The target was the ascorbate-specific PTS system EIIA component from Spiroplasma clarkii.

Target sequence: MKYDKNLLNEYEGFTCWKEMLKTCGASLIVNNYITASYLEVIIASVIKHGPYFVVAEQVAIAHSDINLDNIKKTGVSWNILKKPCQIGDINPKAVKYLIILATTNGVEHLGFLKKFSQVFLDEAKRTEFYQIQTKEQLIIFLEKHF

Starting minibinder sequence: GFEEVLDFMERIKKYIPKVVFKYYEDVLKEIYEKAIKILKEKYGDEMSEENKEKLKEFEKEVEKLN

Predicted complex (target, then binder):
Amino acid sequence: MKYDKNLLNEYEGFTCWKEMLKTCGASLIVNNYITASYLEVIIASVIKHGPYFVVAEQVAIAHSDINLDNIKKTGVSWNILKKPCQIGDINPKAVKYLIILATTNGVEHLGFLKKFSQVFLDEAKRTEFYQIQTKEQLIIFLEKHF
Amino acid sequence: GFEEVLDFMERIKKYIPKVVFKYYEDVLKEIYEKAIKILKEKYGDEMSEENKEKLKEFEKEVEKLN
Repeated sequence: MKYDKNLLNEYEGFTCWKEMLKTCGASLIVNNYITASYLEVIIASVIKHGPYFVVAEQVAIAHSDINLDNIKKTGVSWNILKKPCQIGDINPKAVKYLIILATTNGVEHLGFLKKFSQVFLDEAKRTEFYQIQTKEQLIIFLEKHF
Repeated sequence: GFEEVLDFMERIKKYIPKVVFKYYEDVLKEIYEKAIKILKEKYGDEMSEENKEKLKEFEKEVEKLN
């Protein structure tokens, strides 16, 4: 899955995790990857189940069920928060790297997870990932490893 | 380190419902096999008895993912 430069963002931070998801997801809406309802379903999922998609320290791969009413085309937004935001109301978890994943099928979803895991299980690449502070550094990282 | 890889393994299992596609199990098996190899080869000297038991449980889970 290739990245789209229009879906790479950096922010200072957020005090409200719902606003974080809506703001970080806005580029996906503007570029016709998803509707706003997709982000509302993600928010509802966090309220119901907690922040289950925080897959590593400060790293989230936010998503909801595949629904072609809400997902127009497969895309990934990458959002760097300079100051971490706590996601969830019960058992909140810190997020500095918010990935919002929208896929039109399960194969693409699991393909992204496999690729992310290959990068993240490599200690050197994981260390490099956690050193990302800017959009420019993110682009370099993605071109090298994704 | 060891704890980061183990933590990732624990979290990825909770990540998505596995019900929709059998392909999910193949991907999880591949992730776990790679993670277990890393834990044994690079961090074997750092394992507490508790972590050794957790690793054994993950190894058993991998065997069931066929």

All structures and binding effects were computed, and confirming them would require experiments.

## Round 1

The binder mutation p.Glu30Trp, in helix 2, replaced a glutamate that lay against target Lys114 and formed a salt bridge with it. It was predicted to be helpful and became the template. Trp30 packed against target Lys114 and Gln118, suggesting that the broad indole surface outweighed the lost charge pair. Binder Val19 also gained contact with target Asp65.

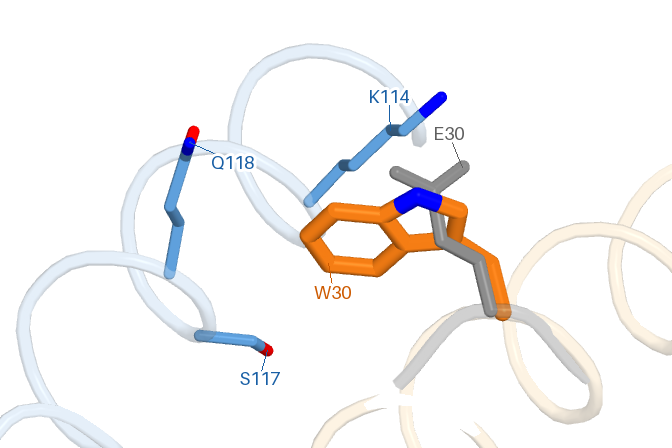
The p.Glu30Trp site with target Lys114, Ser117 and Gln118, showing the old side chain in gray, the new in orange and target residues in blue. Throughout, dashed lines are the polar contacts of just the one model drawn; some don't hold up in repeat predictions, and the text doesn't count them.

## Round 2

In the binder's interhelical loop, p.Lys18Glu/p.Val20Arg replaced a lysine that grazed target Asp65 and a valine resting on target Leu110. The calculation favored the pair, and both were carried forward. Glu18 formed a salt bridge with target Lys48 and a hydrogen bond with target His49, while Arg20 had no stable partner. The charge reversal may have helped, but it was not tested alone.

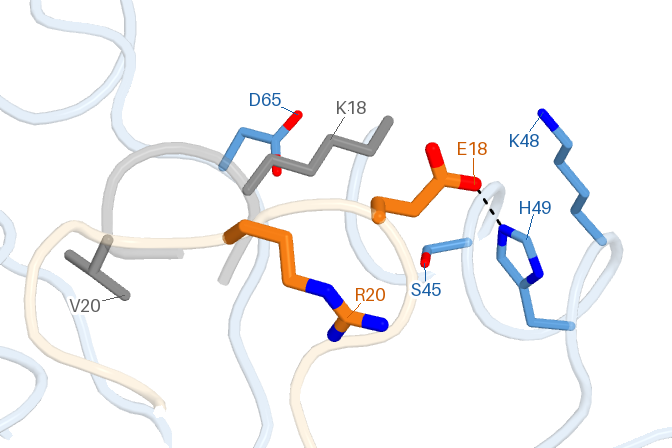
The p.Lys18Glu/p.Val20Arg sites with target Ser45, Lys48, His49 and Asp65, the old binder superposed on the new pose.

## Round 3

The mutations p.Pro17Leu/p.Ile31Ser altered a loop proline touching target Tyr52 and a helix 2 isoleucine touching target Leu113 and Ser117. Together they were predicted to be very harmful. No reliable binding pose emerged, possibly through loss of loop rigidity, hydrophobic packing or both.

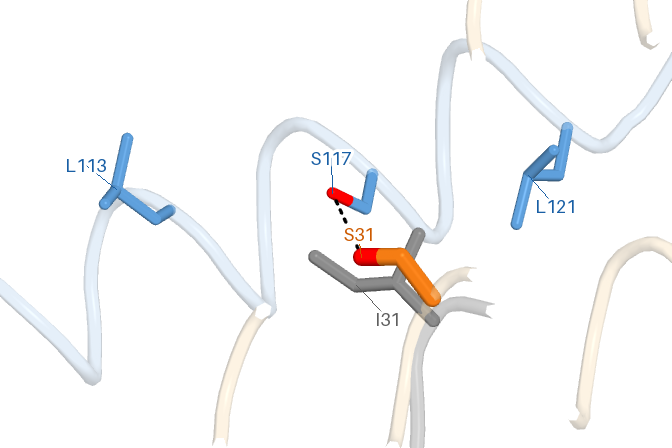
The p.Ile31Ser site with target Leu113, Ser117 and Leu121.

## Round 4

Binder Phe2, at the start of helix 1, had no persistent target contact before p.Phe2Tyr added a hydroxyl. The mutation was strongly disfavored by the calculation. The variant could not be placed confidently, which the contacts did not explain.

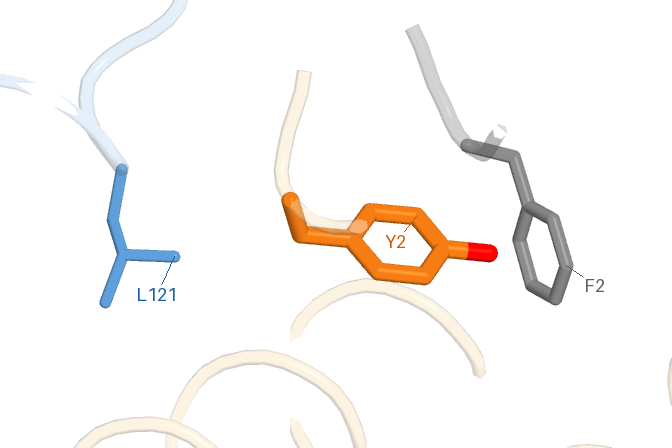
The p.Phe2Tyr site with target Leu121, the variant superposed on the earlier pose.

## Round 5

With p.Tyr23Asp, a small acid replaced a loop tyrosine that only brushed target Leu110. This was predicted to be helpful and joined the template. Asp23 was equally peripheral, and binder Phe21 lost contact with target Gly106, so the interface offered no explanation. Aspartate can stabilize the beginning of a helix and may have done so for helix 2.

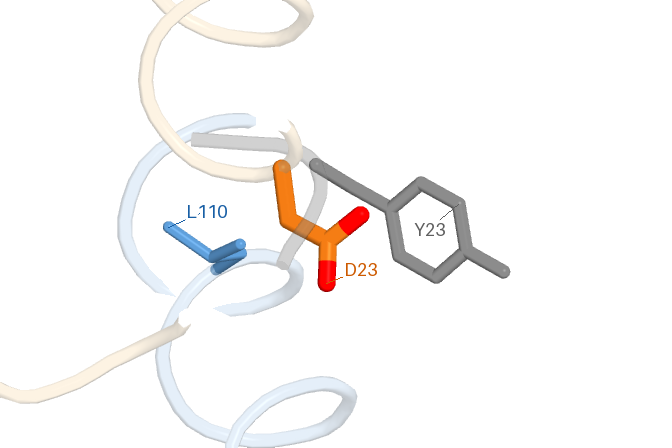
The p.Tyr23Asp site with target Leu110.

## Round 6

The mutation p.Phe8Ala removed a helix 1 ring seated against target Val55, Phe116, Ser117 and Leu121. The predicted effect was severely harmful. No dependable pose remained, probably because a methyl group could not fill this largely hydrophobic site.

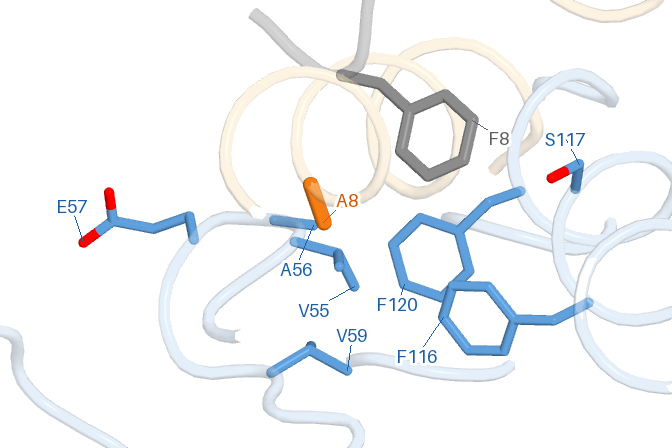
The p.Phe8Ala site with target Val55, Phe116, Ser117 and Phe120, the variant superposed on the earlier pose.

## Round 7

Both helices changed in p.Arg11His/p.Ala35Glu. Binder Arg11 had lain along target Val55 and Ala56 and paired with target Glu57, while binder Ala35 touched target Leu121. The calculation heavily disfavored the combination. Its pose was uncertain, and either shortening the basic side chain or placing a charge beside leucine could have been responsible.

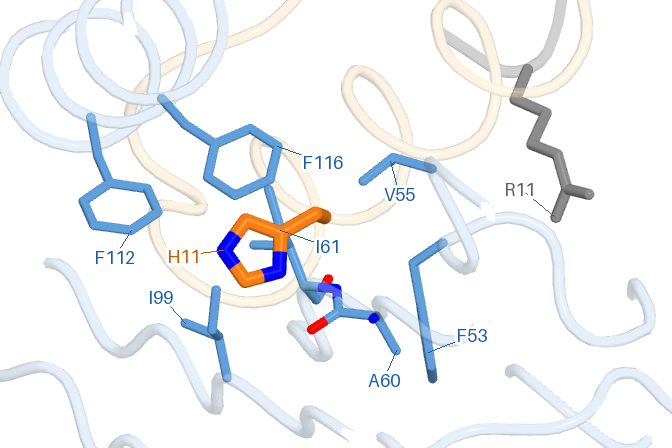
The p.Arg11His site with target Phe53, Val55, Ile61 and Phe116, the variant superposed on the earlier pose.

## Round 8

The pair p.Ile12Val/p.Ile38Asn replaced one isoleucine in helix 1, against target Val55 and Leu113, and another in helix 2, against target Leu121. It was predicted to be highly harmful. The binder shifted: Val12 met target His63, Asn38 had no lasting contact, and binder Gly1 and Glu4 left target Glu123 and Arg126. Reduced hydrophobic surface may have loosened the original fit.

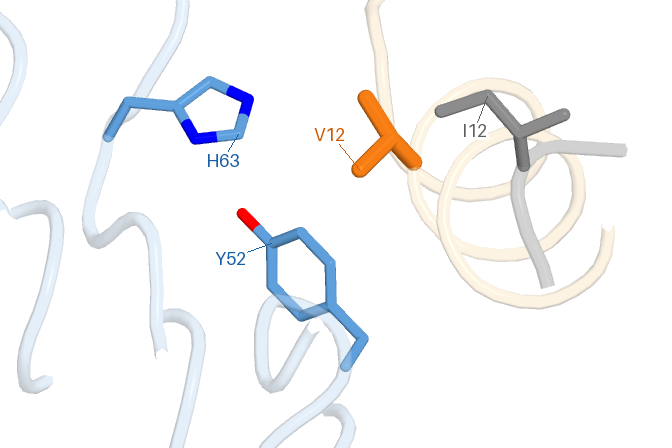
The p.Ile12Val site with target Tyr52 and His63, the old binder superposed on the new pose.

## Round 9

Before p.Tyr15Pro/p.Glu18Asn, binder Tyr15 in helix 1 packed against target Phe53, Val55, Ile61, His63, His109 and Leu113 and hydrogen-bonded to that His109. Binder Glu18 no longer had a stable partner in this template. The mutations were disfavored by the calculation. Pro15 merely skimmed target Tyr52 and Asn18 remained unengaged, making the vacated tyrosine pocket the likelier cause.

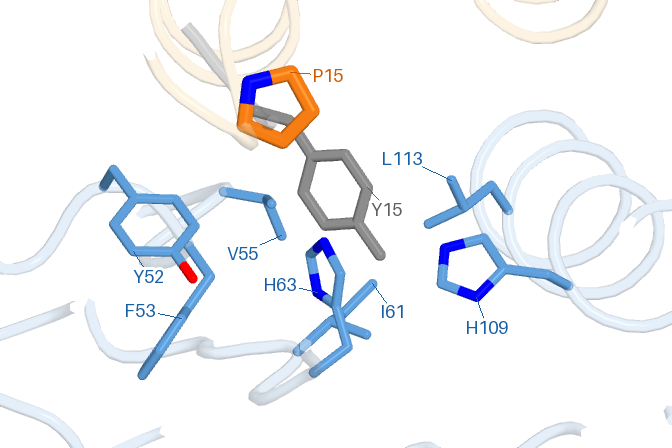
The p.Tyr15Pro site with target Tyr52, Phe53, His63, His109 and Leu113.

## Round 10

In p.Ile12Trp/p.Tyr15Met, the binder isoleucine touching target Val55 and Leu113 was enlarged, and the neighboring pocket tyrosine was replaced. The prediction was that this would be harmful. Trp12 hydrogen-bonded to the target Val55 backbone and reached target Ile61 and Phe116, but Met15 retained only target Val55 and His63, and binder Phe8 lost target Val55. The new indole contacts apparently did not make up for these losses.

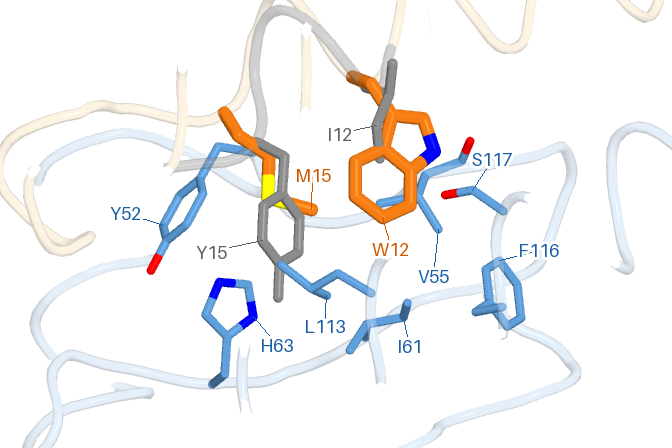
The p.Ile12Trp/p.Tyr15Met sites with target Val55, Ile61, His63, Leu113 and Phe116.

## Round 11

The mutations p.Phe8Trp/p.Ile38Leu enlarged the binder ring beside target Val55, Phe116, Ser117 and Leu121 and reshaped a second side chain touching that leucine. They were strongly disfavored by the calculation. Trp8 nevertheless kept those partners and added target Phe120, while Leu38 stayed on target Leu121. The contacts did not account for the result, although a strained fit was possible.

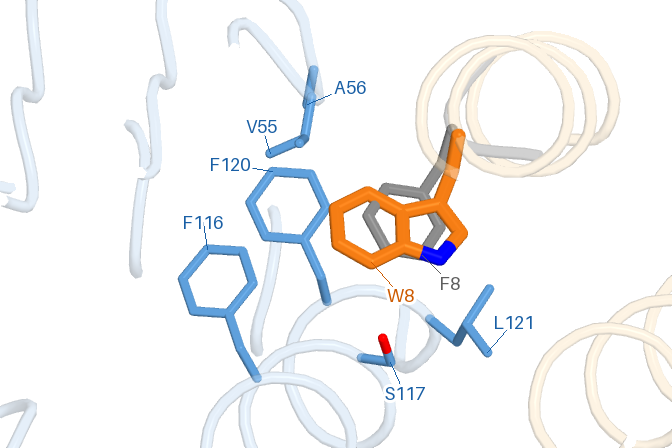
The p.Phe8Trp site with target Val55, Phe116, Ser117, Phe120 and Leu121.

## Round 12

Aliphatic side chains in p.Phe8Val/p.Arg11Met replaced the same binder phenylalanine and the arginine paired with target Glu57. This was predicted to be very harmful. No trustworthy pose was obtained, suggesting that hydrophobicity alone could not substitute for the ring's shape, the charge or both.

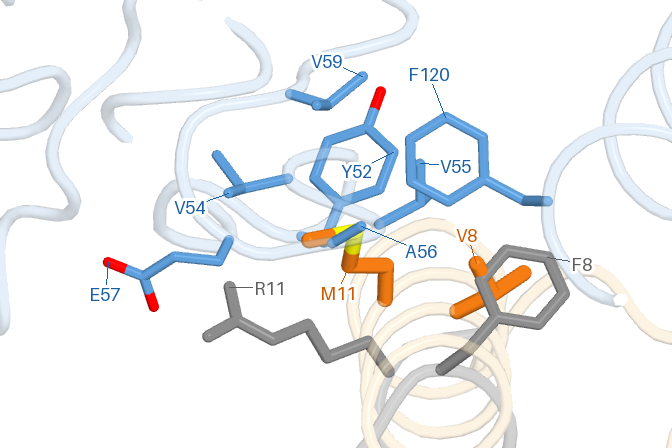
The p.Phe8Val/p.Arg11Met sites with target Val55, Ala56, Glu57 and Phe120, the variant superposed on the earlier pose.

## Round 13

The single mutation p.Arg11Asn shortened and neutralized the binder side chain spanning target Val55, Ala56 and Glu57. The calculation disfavored it. Asn11 touched target Val55 and hydrogen-bonded to its backbone, but the salt bridge disappeared, as did binder Tyr15's packing against target His109. Arginine's reach and charge therefore seemed to matter.

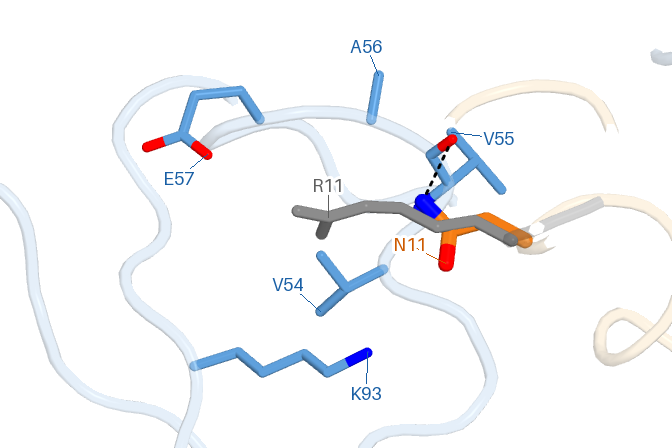
The p.Arg11Asn site with target Val55, Ala56, Glu57 and Lys93.

## Round 14

Within helix 1, p.Glu4Pro/p.Tyr15Phe replaced a glutamate lying against target Arg126, near the like-charged target Glu123, and removed the hydroxyl bonded to target His109. A harmful effect was predicted. Pro4 still touched target Arg126, and Phe15 kept all the tyrosine's partners except target His109. The missing hydrogen bond, helix distortion by proline or both may have been the cause.

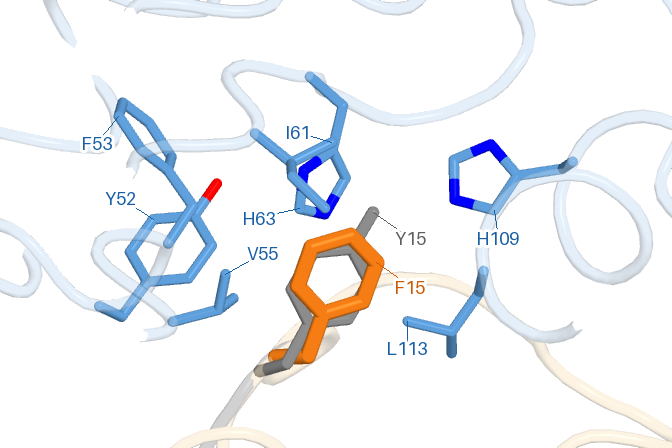
The p.Tyr15Phe site with target Phe53, Val55, Ile61, His63, His109 and Leu113.

## Round 15

The mutation p.Phe2Tyr was tested on the current template, where binder Phe2 still lacked a stable target partner. It was again strongly disfavored. This time a pose was obtained, with Tyr2 unengaged and binder Val5 newly touching target Leu121. The interface gave no clear reason; the hydroxyl may have disturbed the binder's own packing.

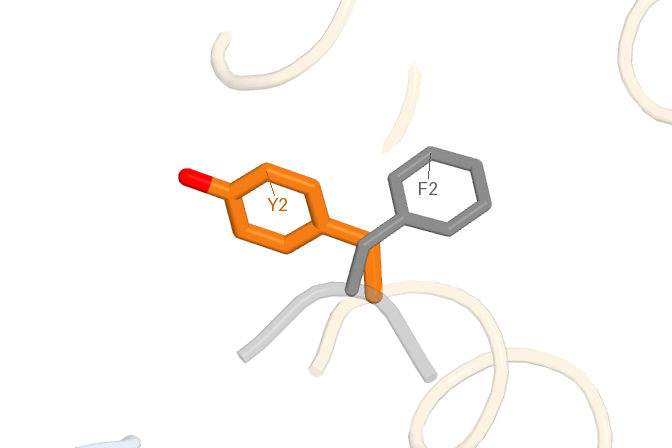
The p.Phe2Tyr site, with no target residue near enough to be drawn.

## Round 16

In p.Glu4Asp/p.Val19Ser, the binder acid near target Glu123 and Arg126 was shortened, and a loop valine by then lacking stable target contact became polar. The pair was predicted to be helpful and formed the new template. Asp4 made a salt bridge with target Arg126 while remaining near target Glu123. Ser19 had no partner, and binder Phe21 regained target Gly106. The salt bridge plausibly contributed, although the mutations were not separated.

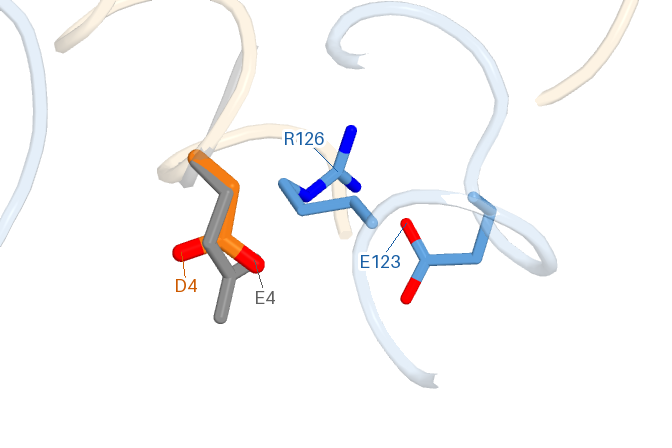
The p.Glu4Asp site with target Glu123 and Arg126.

## Round 17

The pair p.Arg11Trp/p.Asp23Phe put aromatic rings at two charged binder positions. Arg11 had contacted target Val55, the Ala56 backbone and Glu57, whereas Asp23 grazed target Leu110. The calculation weighed heavily against the pair. The pose could not be assigned with confidence, in keeping with the apparent need for arginine, though Phe23 may also have contributed.

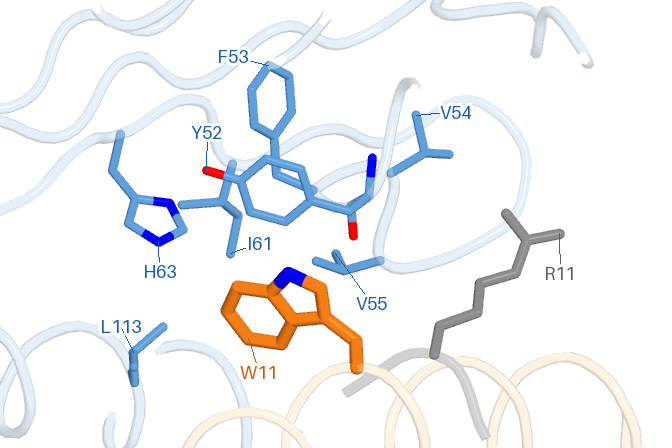
The p.Arg11Trp site with target Tyr52, Phe53, Val55, Ile61 and His63.

## Final design and target preferences

The round 16 template was the best design overall, predicted to be far better than the start and modelled with a confident interface. It carried p.Glu4Asp/p.Lys18Glu/p.Val19Ser/p.Val20Arg/p.Tyr23Asp/p.Glu30Trp.

Final sequence: GFEDVLDFMERIKKYIPESRFKDYEDVLKWIYEKAIKILKEKYGDEMSEENKEKLKEFEKEVEKLN

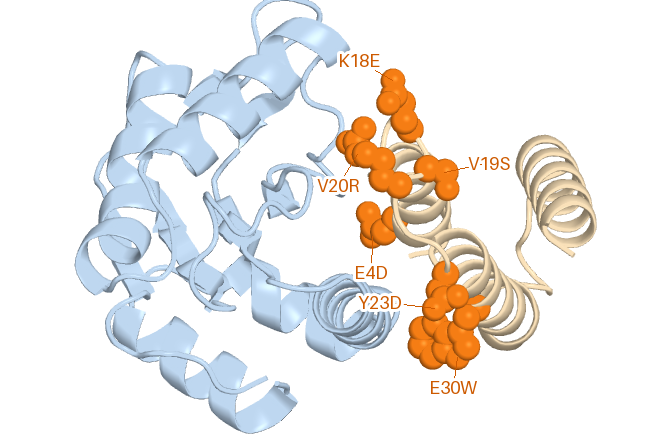
The final complex, with the target in pale blue, the binder in pale orange and side chains differing from the start as orange spheres.

The predictions favored keeping the core of binder helix 1: Phe8 against target Val55, Phe116, Phe120 and Leu121; a medium-sized hydrophobic Ile12 against target Val55 and Leu113; and Tyr15, whose ring filled the adjoining pocket and which hydrogen-bonded to target His63 and His109. Long, basic Arg11 was preferred beside target Glu57. Of these, only positions 8 and 11 were mutated alone.

Along binder helix 2, the favored design placed nonpolar Ile31, Ala35 and Ile38 over target Ser117 and Leu121, and a broad Trp30 ring against target Lys114 and Gln118. In the loop, binder Pro17 rested on target His49 and Tyr52, and Phe21 on target Ile66, Gly106, His109 and Leu110. Charged and polar residues suited the rim, where binder Asp4 paired with target Arg126 and binder Arg20 ultimately paired with target Asp65. Binder Asp23 was favored despite minimal contact.

The calculations argued against resizing binder Phe8, replacing Arg11 or Tyr15, introducing tyrosine at position 2, or making the hydrophobic face of helix 2 polar, although much of this evidence came from paired mutations.